The target was the bacterial probable nicotinate-nucleotide pyrophosphorylase [carboxylating].

Target sequence: MYKLPVDLIKQALEEDGAFADITTLSTVPEEQWSEARILARKPGVVAGIAVAVEVFHQVDERVQVQQLVKDGASVEANQDLLLLKGPSRAVLSAERVALNFLGRLSGIATLTAHCAQALAGTQTRILDTRKTTPGLRALEKMAVQLGGGQNHRFGLSDGVLIKDNHIKAAGGIAEAVAAARRSAPHLLKIEVECEVLDEVRTAIVAGADVILLDNMTLAQMRQAVEVIREEDPRILIEASGNIGTDTERLAAVAATGVDFISLGALTHSAPNFDISLEFA

Starting minibinder sequence: SEERARRNDALVNYMFRIMKEVRKRREEFGLSEDRLAAFSAEMRRVMRGMLDSPEAKTHDDVSAEFLRLALKYASRPDEEVVRLAGEVIEKLSQ

The predicted pose of the binder on its target:
């Protein structure tokens, strides 16, 4: 269960000027009520319904929202998602902010579902990254889950990922892993980012729990997977870097035998989902 | 340092070459799957200690630990294990 970001929603409404909507206030009678629907224009996966509902309720709690689908649902073009009944002014003034959240989050969920579908029948899972829109990380990672992906660490405090600059500072992979093992919480896995096979071998010896294969070719990935599986099959393997969202490419990476593919594009490059609000 | 990192990589690569030969000749050494896994795990633990050592370790140090652990885990008579381990070391020193 994710925490509803009431303050973020409030700030979005203030940015849009929802409580001083000049057009609506000058053209729409105060006592008028309307019925409206929010609908998908294209097929996809819906995410952020509770956020959209909260947007309407922050403008006017009298807006009645009927949810026709749940978060994570696959929807068709022109499918109704929400039915609204409420003060016409509130529906109009909240519309853009509600659609902005719903469209953004559904776009992430839809792209994630597309990528996850490319891996159907394999053991490989899609992961997100920390490459999220500033301030929206919790919502964007939730959208990834609703699309069928899994979350990488939420932030720097939530997992150990040793990269090239940590390795340089520590004096080597073995030193970096040993230091992390002494100091990091014992329930956290230790992941080491490797660019070449020699680093993979040293990470195995050093006792890494997860090895991240960074910017490797398919041939390099196959070699790394073979060495890791042969030496210590308990080590988890993640592929990342310059992979993209092309389904043939994703399937080829999964075929190397990695356990995870992490994609920044799920959150930093997802197209908005095409969603509209229409009055009855 | 870069020098330490390169030395450590070389020692690790040598250990992996040893392990490849031992796996290829697993039946000659009399290593069951369980014993091979235990041998491999202890080789990694010993190697980790070498990488952490302030003293510069060499291929000979790795070879000595390989022989010690082969004698510990292999089910063949000690003289046969010494001969087999010697063959692996000699092959890899060429």

All structures, and every gain, loss or neutral effect described here, were computed rather than measured.

The first mutant combined V12Y and M47F, and the prediction was that, if tested, it would come out far behind the starting design, which served as the baseline. The binder's Val12, on helix 1, had rested against target Arg201, Thr202 and Val205, while its Met47 reached Val205 from helix 2. With both made aromatic, the binder could not be placed reliably. Crowding around Val205 was a plausible cause, though neither edit could be blamed alone. Both were dropped.

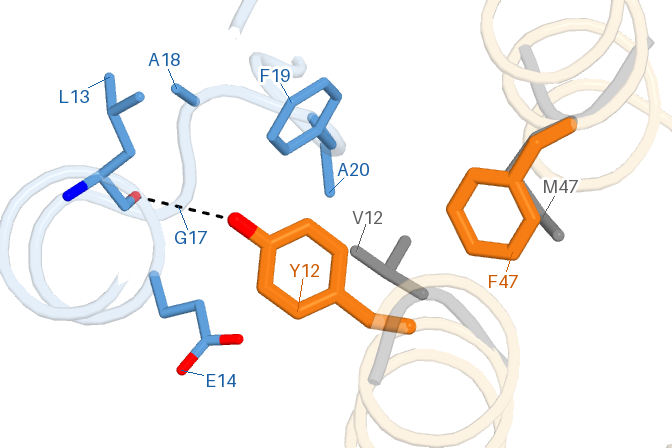
V12Y and M47F, with the old binder laid onto the new pose, old side chains in gray, new ones in orange, and target Leu13, Glu14 and Gly17 to Ala20 in blue. Throughout, dashed lines are the polar contacts of just the one model drawn; the description keeps to bonds found in a majority of the models.

Adding L51V to the binder was predicted to make binding weaker. Leu51, on helix 2, lay against target Ala174, and valine kept that contact, so no lost partner explained the result. The shorter side chain may have covered the alanine less well, and valine also suits a helix less than leucine does. Leu51 stayed.

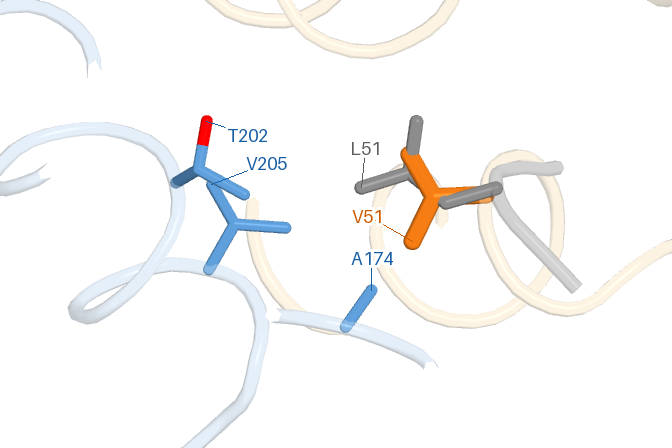
L51V beside target Ala174, Thr202 and Val205.

For F16H, the computed binding outlook was strongly negative. Phe16, on binder helix 1, sat among target Arg201, Ile204, Val227 and Glu231, whose aliphatic carbons offered a nonpolar surface. With histidine, no dependable bound arrangement emerged. A smaller, polar ring probably made a poor partner for that surface, and the edit was discarded.

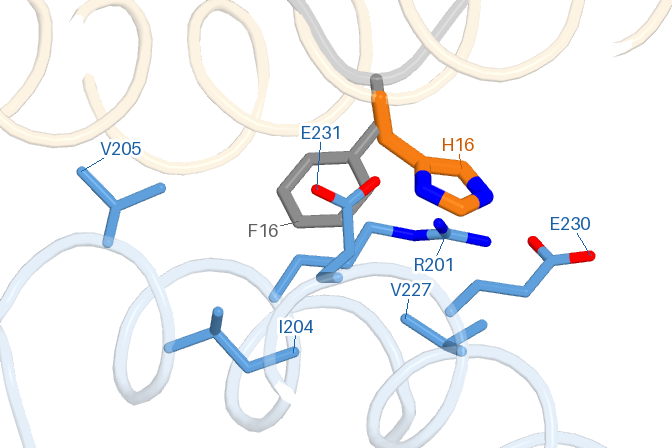
F16H among target Arg201, Ile204, Val205, Val227, Glu230 and Glu231.

D9T was expected to improve binding. Asp9, on binder helix 1, had formed a hydrogen bond to target Thr202, but it also held a negative charge close to target Asp198. Threonine gave up that bond and settled against Asp198 as a neutral neighbor. Relief of the repulsion apparently outweighed the lost bond, and this mutant became the baseline.

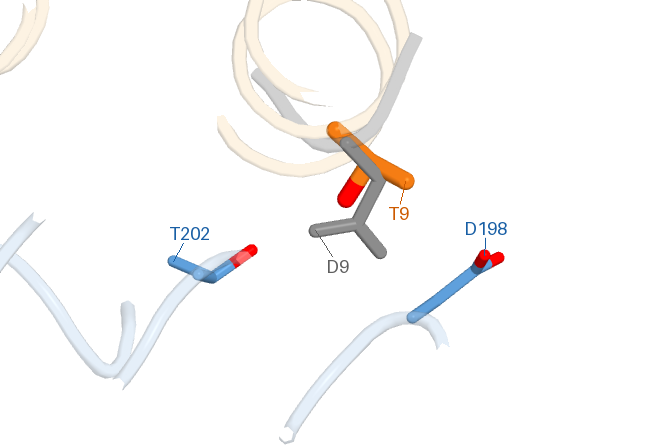
D9T beside target Asp198 and Thr202.

Had F16L been tested, it should have finished far behind the new baseline, according to the prediction. There, the binder's Phe16 touched target Arg201, Ile204, Val205, Val227 and Glu231. Leucine kept only Arg201 and Glu231. Hydrogen bonds from binder Asn13 and Ser40 to those two residues also disappeared, as did the packing of binder Arg44 against Glu231. Being hydrophobic seemed insufficient without the reach of the ring, so Phe16 was retained.

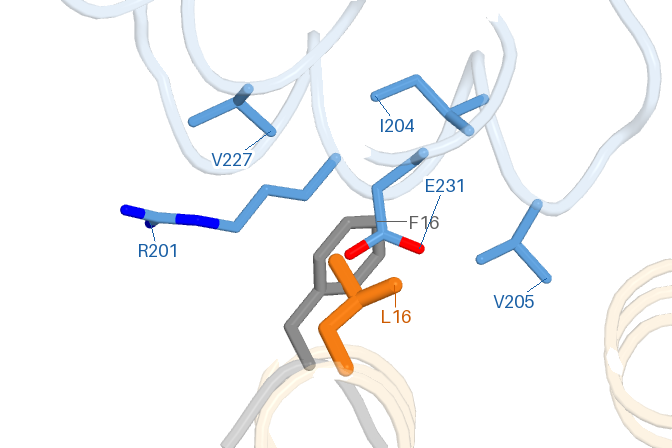
F16L among target Arg201, Ile204, Val205, Val227 and Glu231.

Adding R23Y and R44K together made the modelled binding much weaker. Arg23, on binder helix 1, had formed salt bridges with target Glu230 and Glu231, whereas tyrosine found no lasting partner. Arg44, on binder helix 2, had bridged target Glu231 and Asp232 and leaned on Ile204, despite the target's positive Arg234 nearby. Lysine kept only the salt bridge and backbone hydrogen bond to Glu231, and binder Asn13, Met15 and Phe16 also lost contacts. Poorer pairing with this acidic patch was the likely cost, though each edit's share was unknown. Neither was kept.

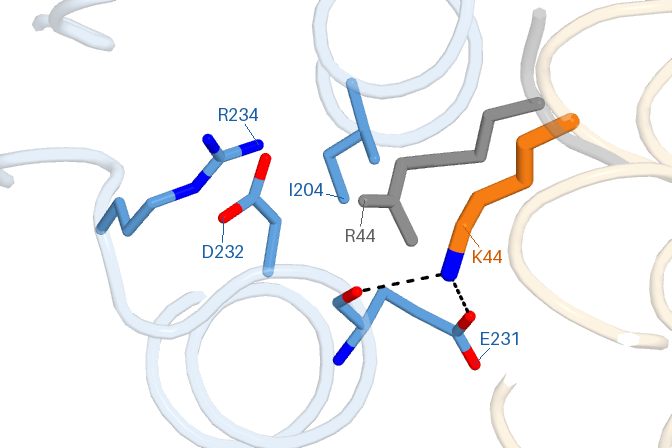
R44K beside target Ile204, Glu231, Asp232 and Arg234.

The predicted binding outlook for V12F with L51V was strongly negative. On the binder, Phe12 kept target Val205 but exchanged Arg201 for Thr202, and Val51 met target Glu175 instead of Ala174. Binder Arg44 gained contact with Val205, while Arg23 lost its salt bridge to target Glu230 and binder Arg48 its hydrogen bond to target Ala206. L51V alone had cost less, suggesting that bulk at position 12 added to the damage, perhaps by shifting the binder. The baseline stood.

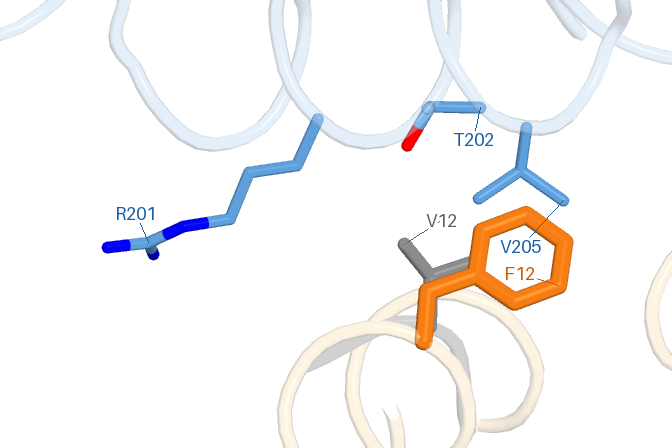
V12F beside target Arg201, Thr202 and Val205.

S40K was expected to weaken binding. Ser40, on binder helix 2, had donated a hydrogen bond to target Glu231. Lysine formed salt bridges with both Glu230 and Glu231, but binder Arg23 lost its own bridge to Glu231, and binder Met15 and Phe16 came away from target Val205. The new charge probably competed for partners that were already engaged. Serine stayed.

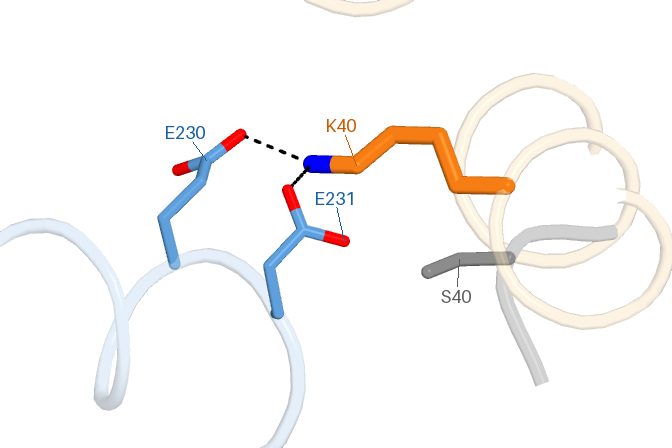
S40K beside target Glu230 and Glu231.

If tested, the mutant carrying F16M and R44E was predicted to trail the baseline by a wide margin. It removed the binder ring that lay on target Ile204 and Val227, and put an acid where arginine had paired with target Glu231 and Asp232. No trustworthy placement of the binder resulted. Lost packing and charge repulsion were both reasonable explanations, but they could not be separated, and both edits were set aside.

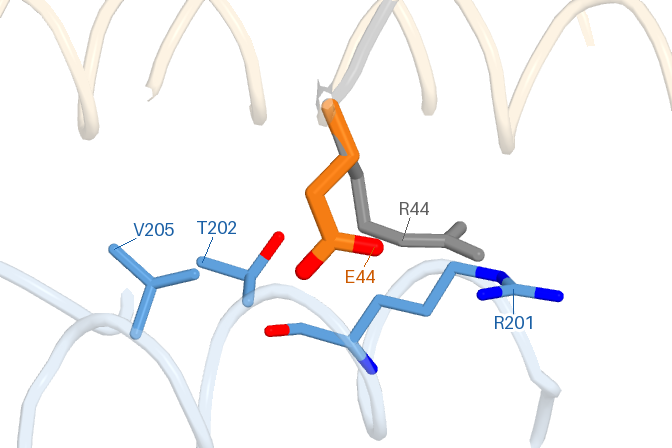
R44E, with the old binder laid onto the new pose and target Arg201, Thr202 and Val205 drawn.

Adding F16Y was computed to make binding much weaker. The binder's tyrosine still touched target Arg201, Val205 and Glu231, but no longer Ile204 or Val227, and binder Met15, Ser40 and Arg44 lost interactions too. The added hydroxyl is costly to bury without a partner, and it may have kept the ring from seating against those nonpolar residues. The edit was not retained.

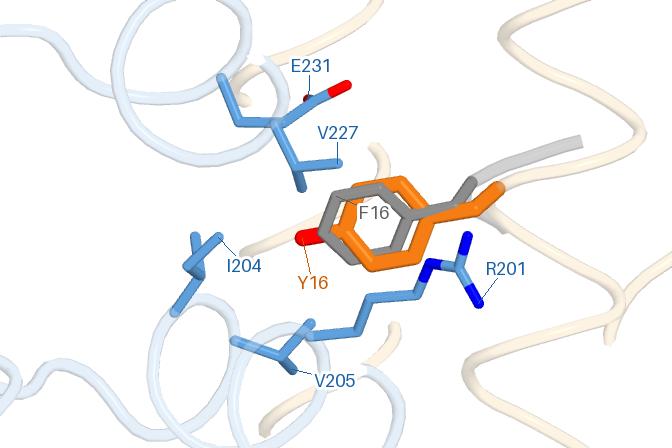
F16Y among target Arg201, Ile204, Val205, Val227 and Glu231.

For M47V with L92A, the modelled binding outlook was positive. On binder helix 2, Val47 lay against target Val205 just as methionine had, while position 92, on helix 4, had no persistent contact with the target in either form. Binder Phe16 even lost its contact with Val205. The contacts did not explain the gain, and neither edit could be credited alone. Both entered the baseline, joining D9T.

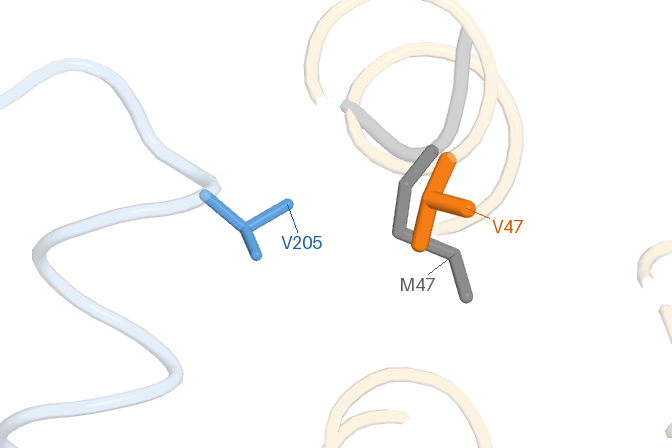
M47V beside target Val205.

F16Y, made again on this baseline, was expected to weaken binding greatly. This time the binder's tyrosine found a hydrogen bond to the backbone of target Arg201, yet it again lost target Ile204 and Val227, and binder Asn13, Met15 and Arg44 gave up contacts. A polar bond apparently could not replace the nonpolar fit, so Phe16 remained.

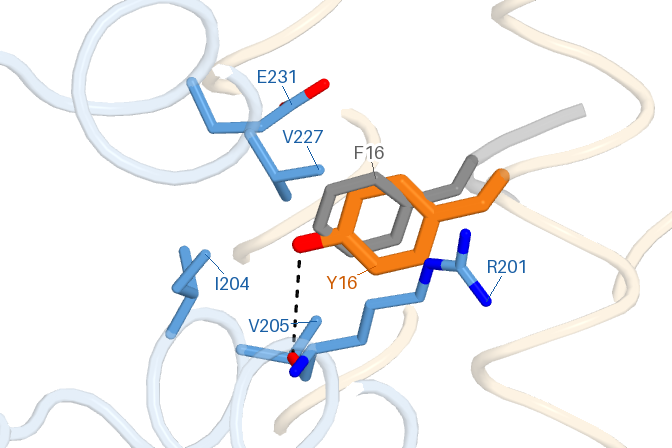
F16Y on the updated baseline, among target Arg201, Ile204, Val205, Val227 and Glu231.

In a test, D52E would have been expected to come out about level with the baseline. Asp52, on binder helix 2, only grazed target Ala178, and the longer glutamate merely brushed Ala174 and Ala178. Either acid presumably had little to offer these methyl groups. The edit was not carried forward.

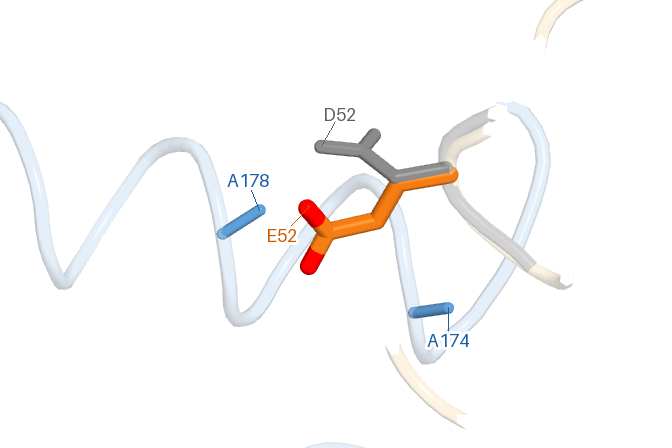
D52E beside target Ala174 and Ala178.

Adding D52L to the binder was predicted to make binding tighter. Where aspartate had hardly reached the target, leucine nestled against its Ala174, Glu175 and Ala178, and binder Arg44 gained contact with target Ile204. Since the longer glutamate had made little difference, nonpolar character was the likelier benefit on this alanine-rich helix face. D52L joined the baseline.

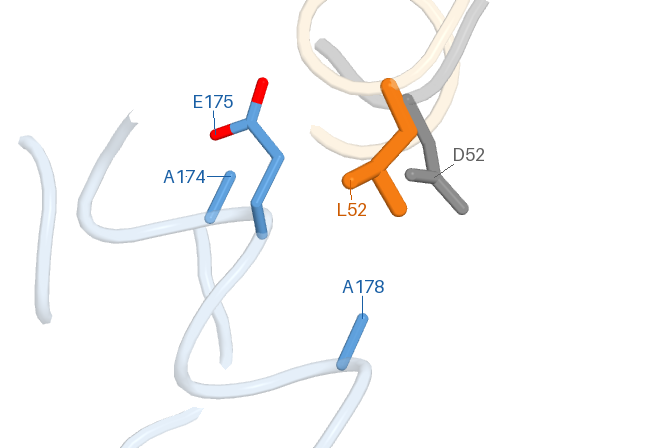
D52L beside target Ala174, Glu175 and Ala178.

The computed binding outlook for E33P was neutral. Neither glutamate nor proline at this position on binder helix 2 held any stable contact with the target. Proline often disrupts helices, but it seemed tolerated here, away from the interface. The baseline kept Glu33.

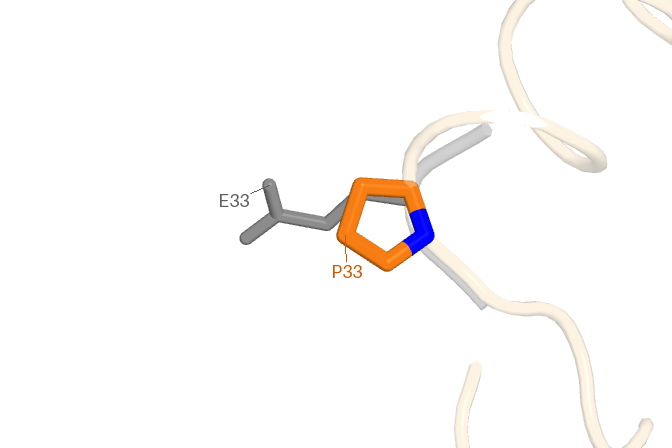
E33P, with no target residue close enough to be drawn.

R23L with S40N was expected to weaken binding. Binder Arg23 had rested on target Glu230 and formed a salt bridge with Glu231, which also accepted a hydrogen bond from binder Ser40. Neither replacement engaged the target consistently, and binder Asn13, Phe16 and Arg44 lost contacts as well. Releasing the acidic patch probably explained the decline, although the two edits were not separated. Both were dropped.

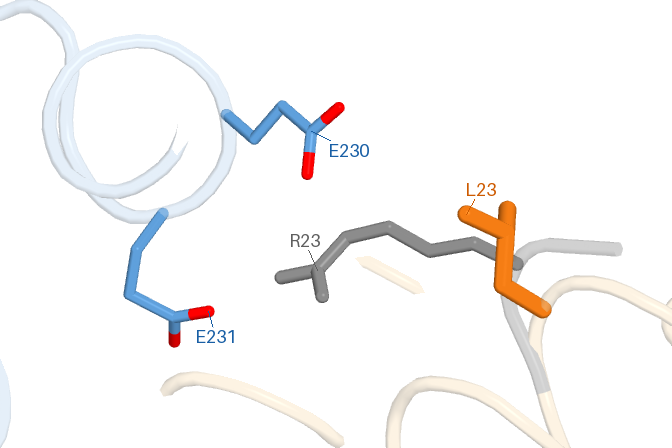
R23L beside target Glu230 and Glu231.

Had R48K been tested, the prediction placed it roughly level with the baseline. Arg48, on binder helix 2, lay against target Val205 and Ala206 and hydrogen-bonded to their backbone. Lysine kept the packing without the bonds, and binder Arg44 stopped pressing against target Asp232. Those backbone bonds therefore seemed to add little, but with no gain the baseline kept Arg48.

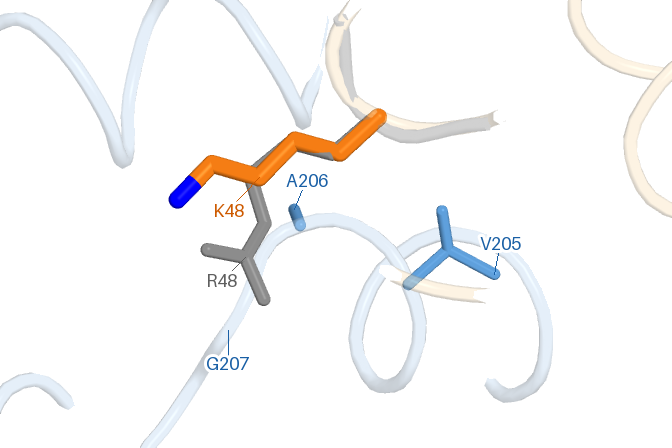
R48K beside target Val205, Ala206 and Gly207.

The best design of the series carried D9T, M47V, D52L and L92A. It was predicted to bind far better than the starting design, and its interface was modelled with confidence.

Final sequence: SEERARRNTALVNYMFRIMKEVRKRREEFGLSEDRLAAFSAEMRRVVRGMLLSPEAKTHDDVSAEFLRLALKYASRPDEEVVRLAGEVIEKASQ

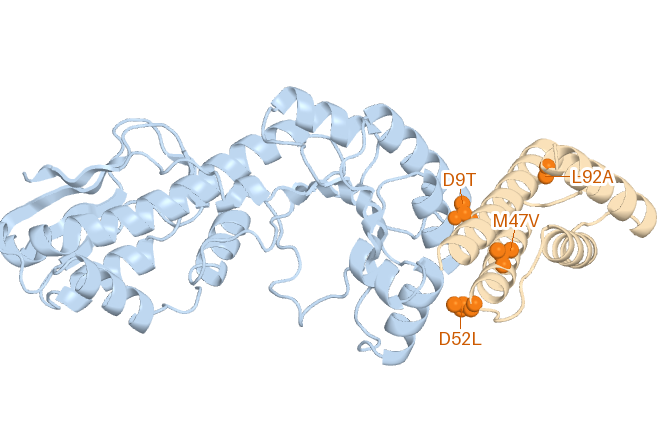
The whole final complex, with the target in pale blue, the binder in pale orange, and the side chains changed by D9T, M47V, D52L and L92A as orange spheres.

The predictions favored a binder built around a closely fitted nonpolar center. Phenylalanine at binder position 16 reached target Ile204 and Val227, and histidine, leucine and tyrosine all fared far worse. Around target Val205, the favored binder residues were Val12, Met15 and Val47, although Met15 was never varied and Val47 arrived together with L92A. Mutants that included aromatic rings at 12 or 47 did poorly. Against the target helix bearing Ala174 and Ala178, leucine was preferred at both binder positions 51 and 52, over valine at the former and an acid at the latter.

Around that center, the predictions favored matched charges. Binder Arg23 and Arg44, with the small Ser40, suited target Glu230, Glu231 and Asp232, and a neutral threonine at binder position 9 suited target Asp198. Binder position 48 accepted arginine or lysine. The choices to avoid were an acid facing target Asp198, an extra lysine at binder position 40, and edit combinations that removed the arginines from the target's acidic patch.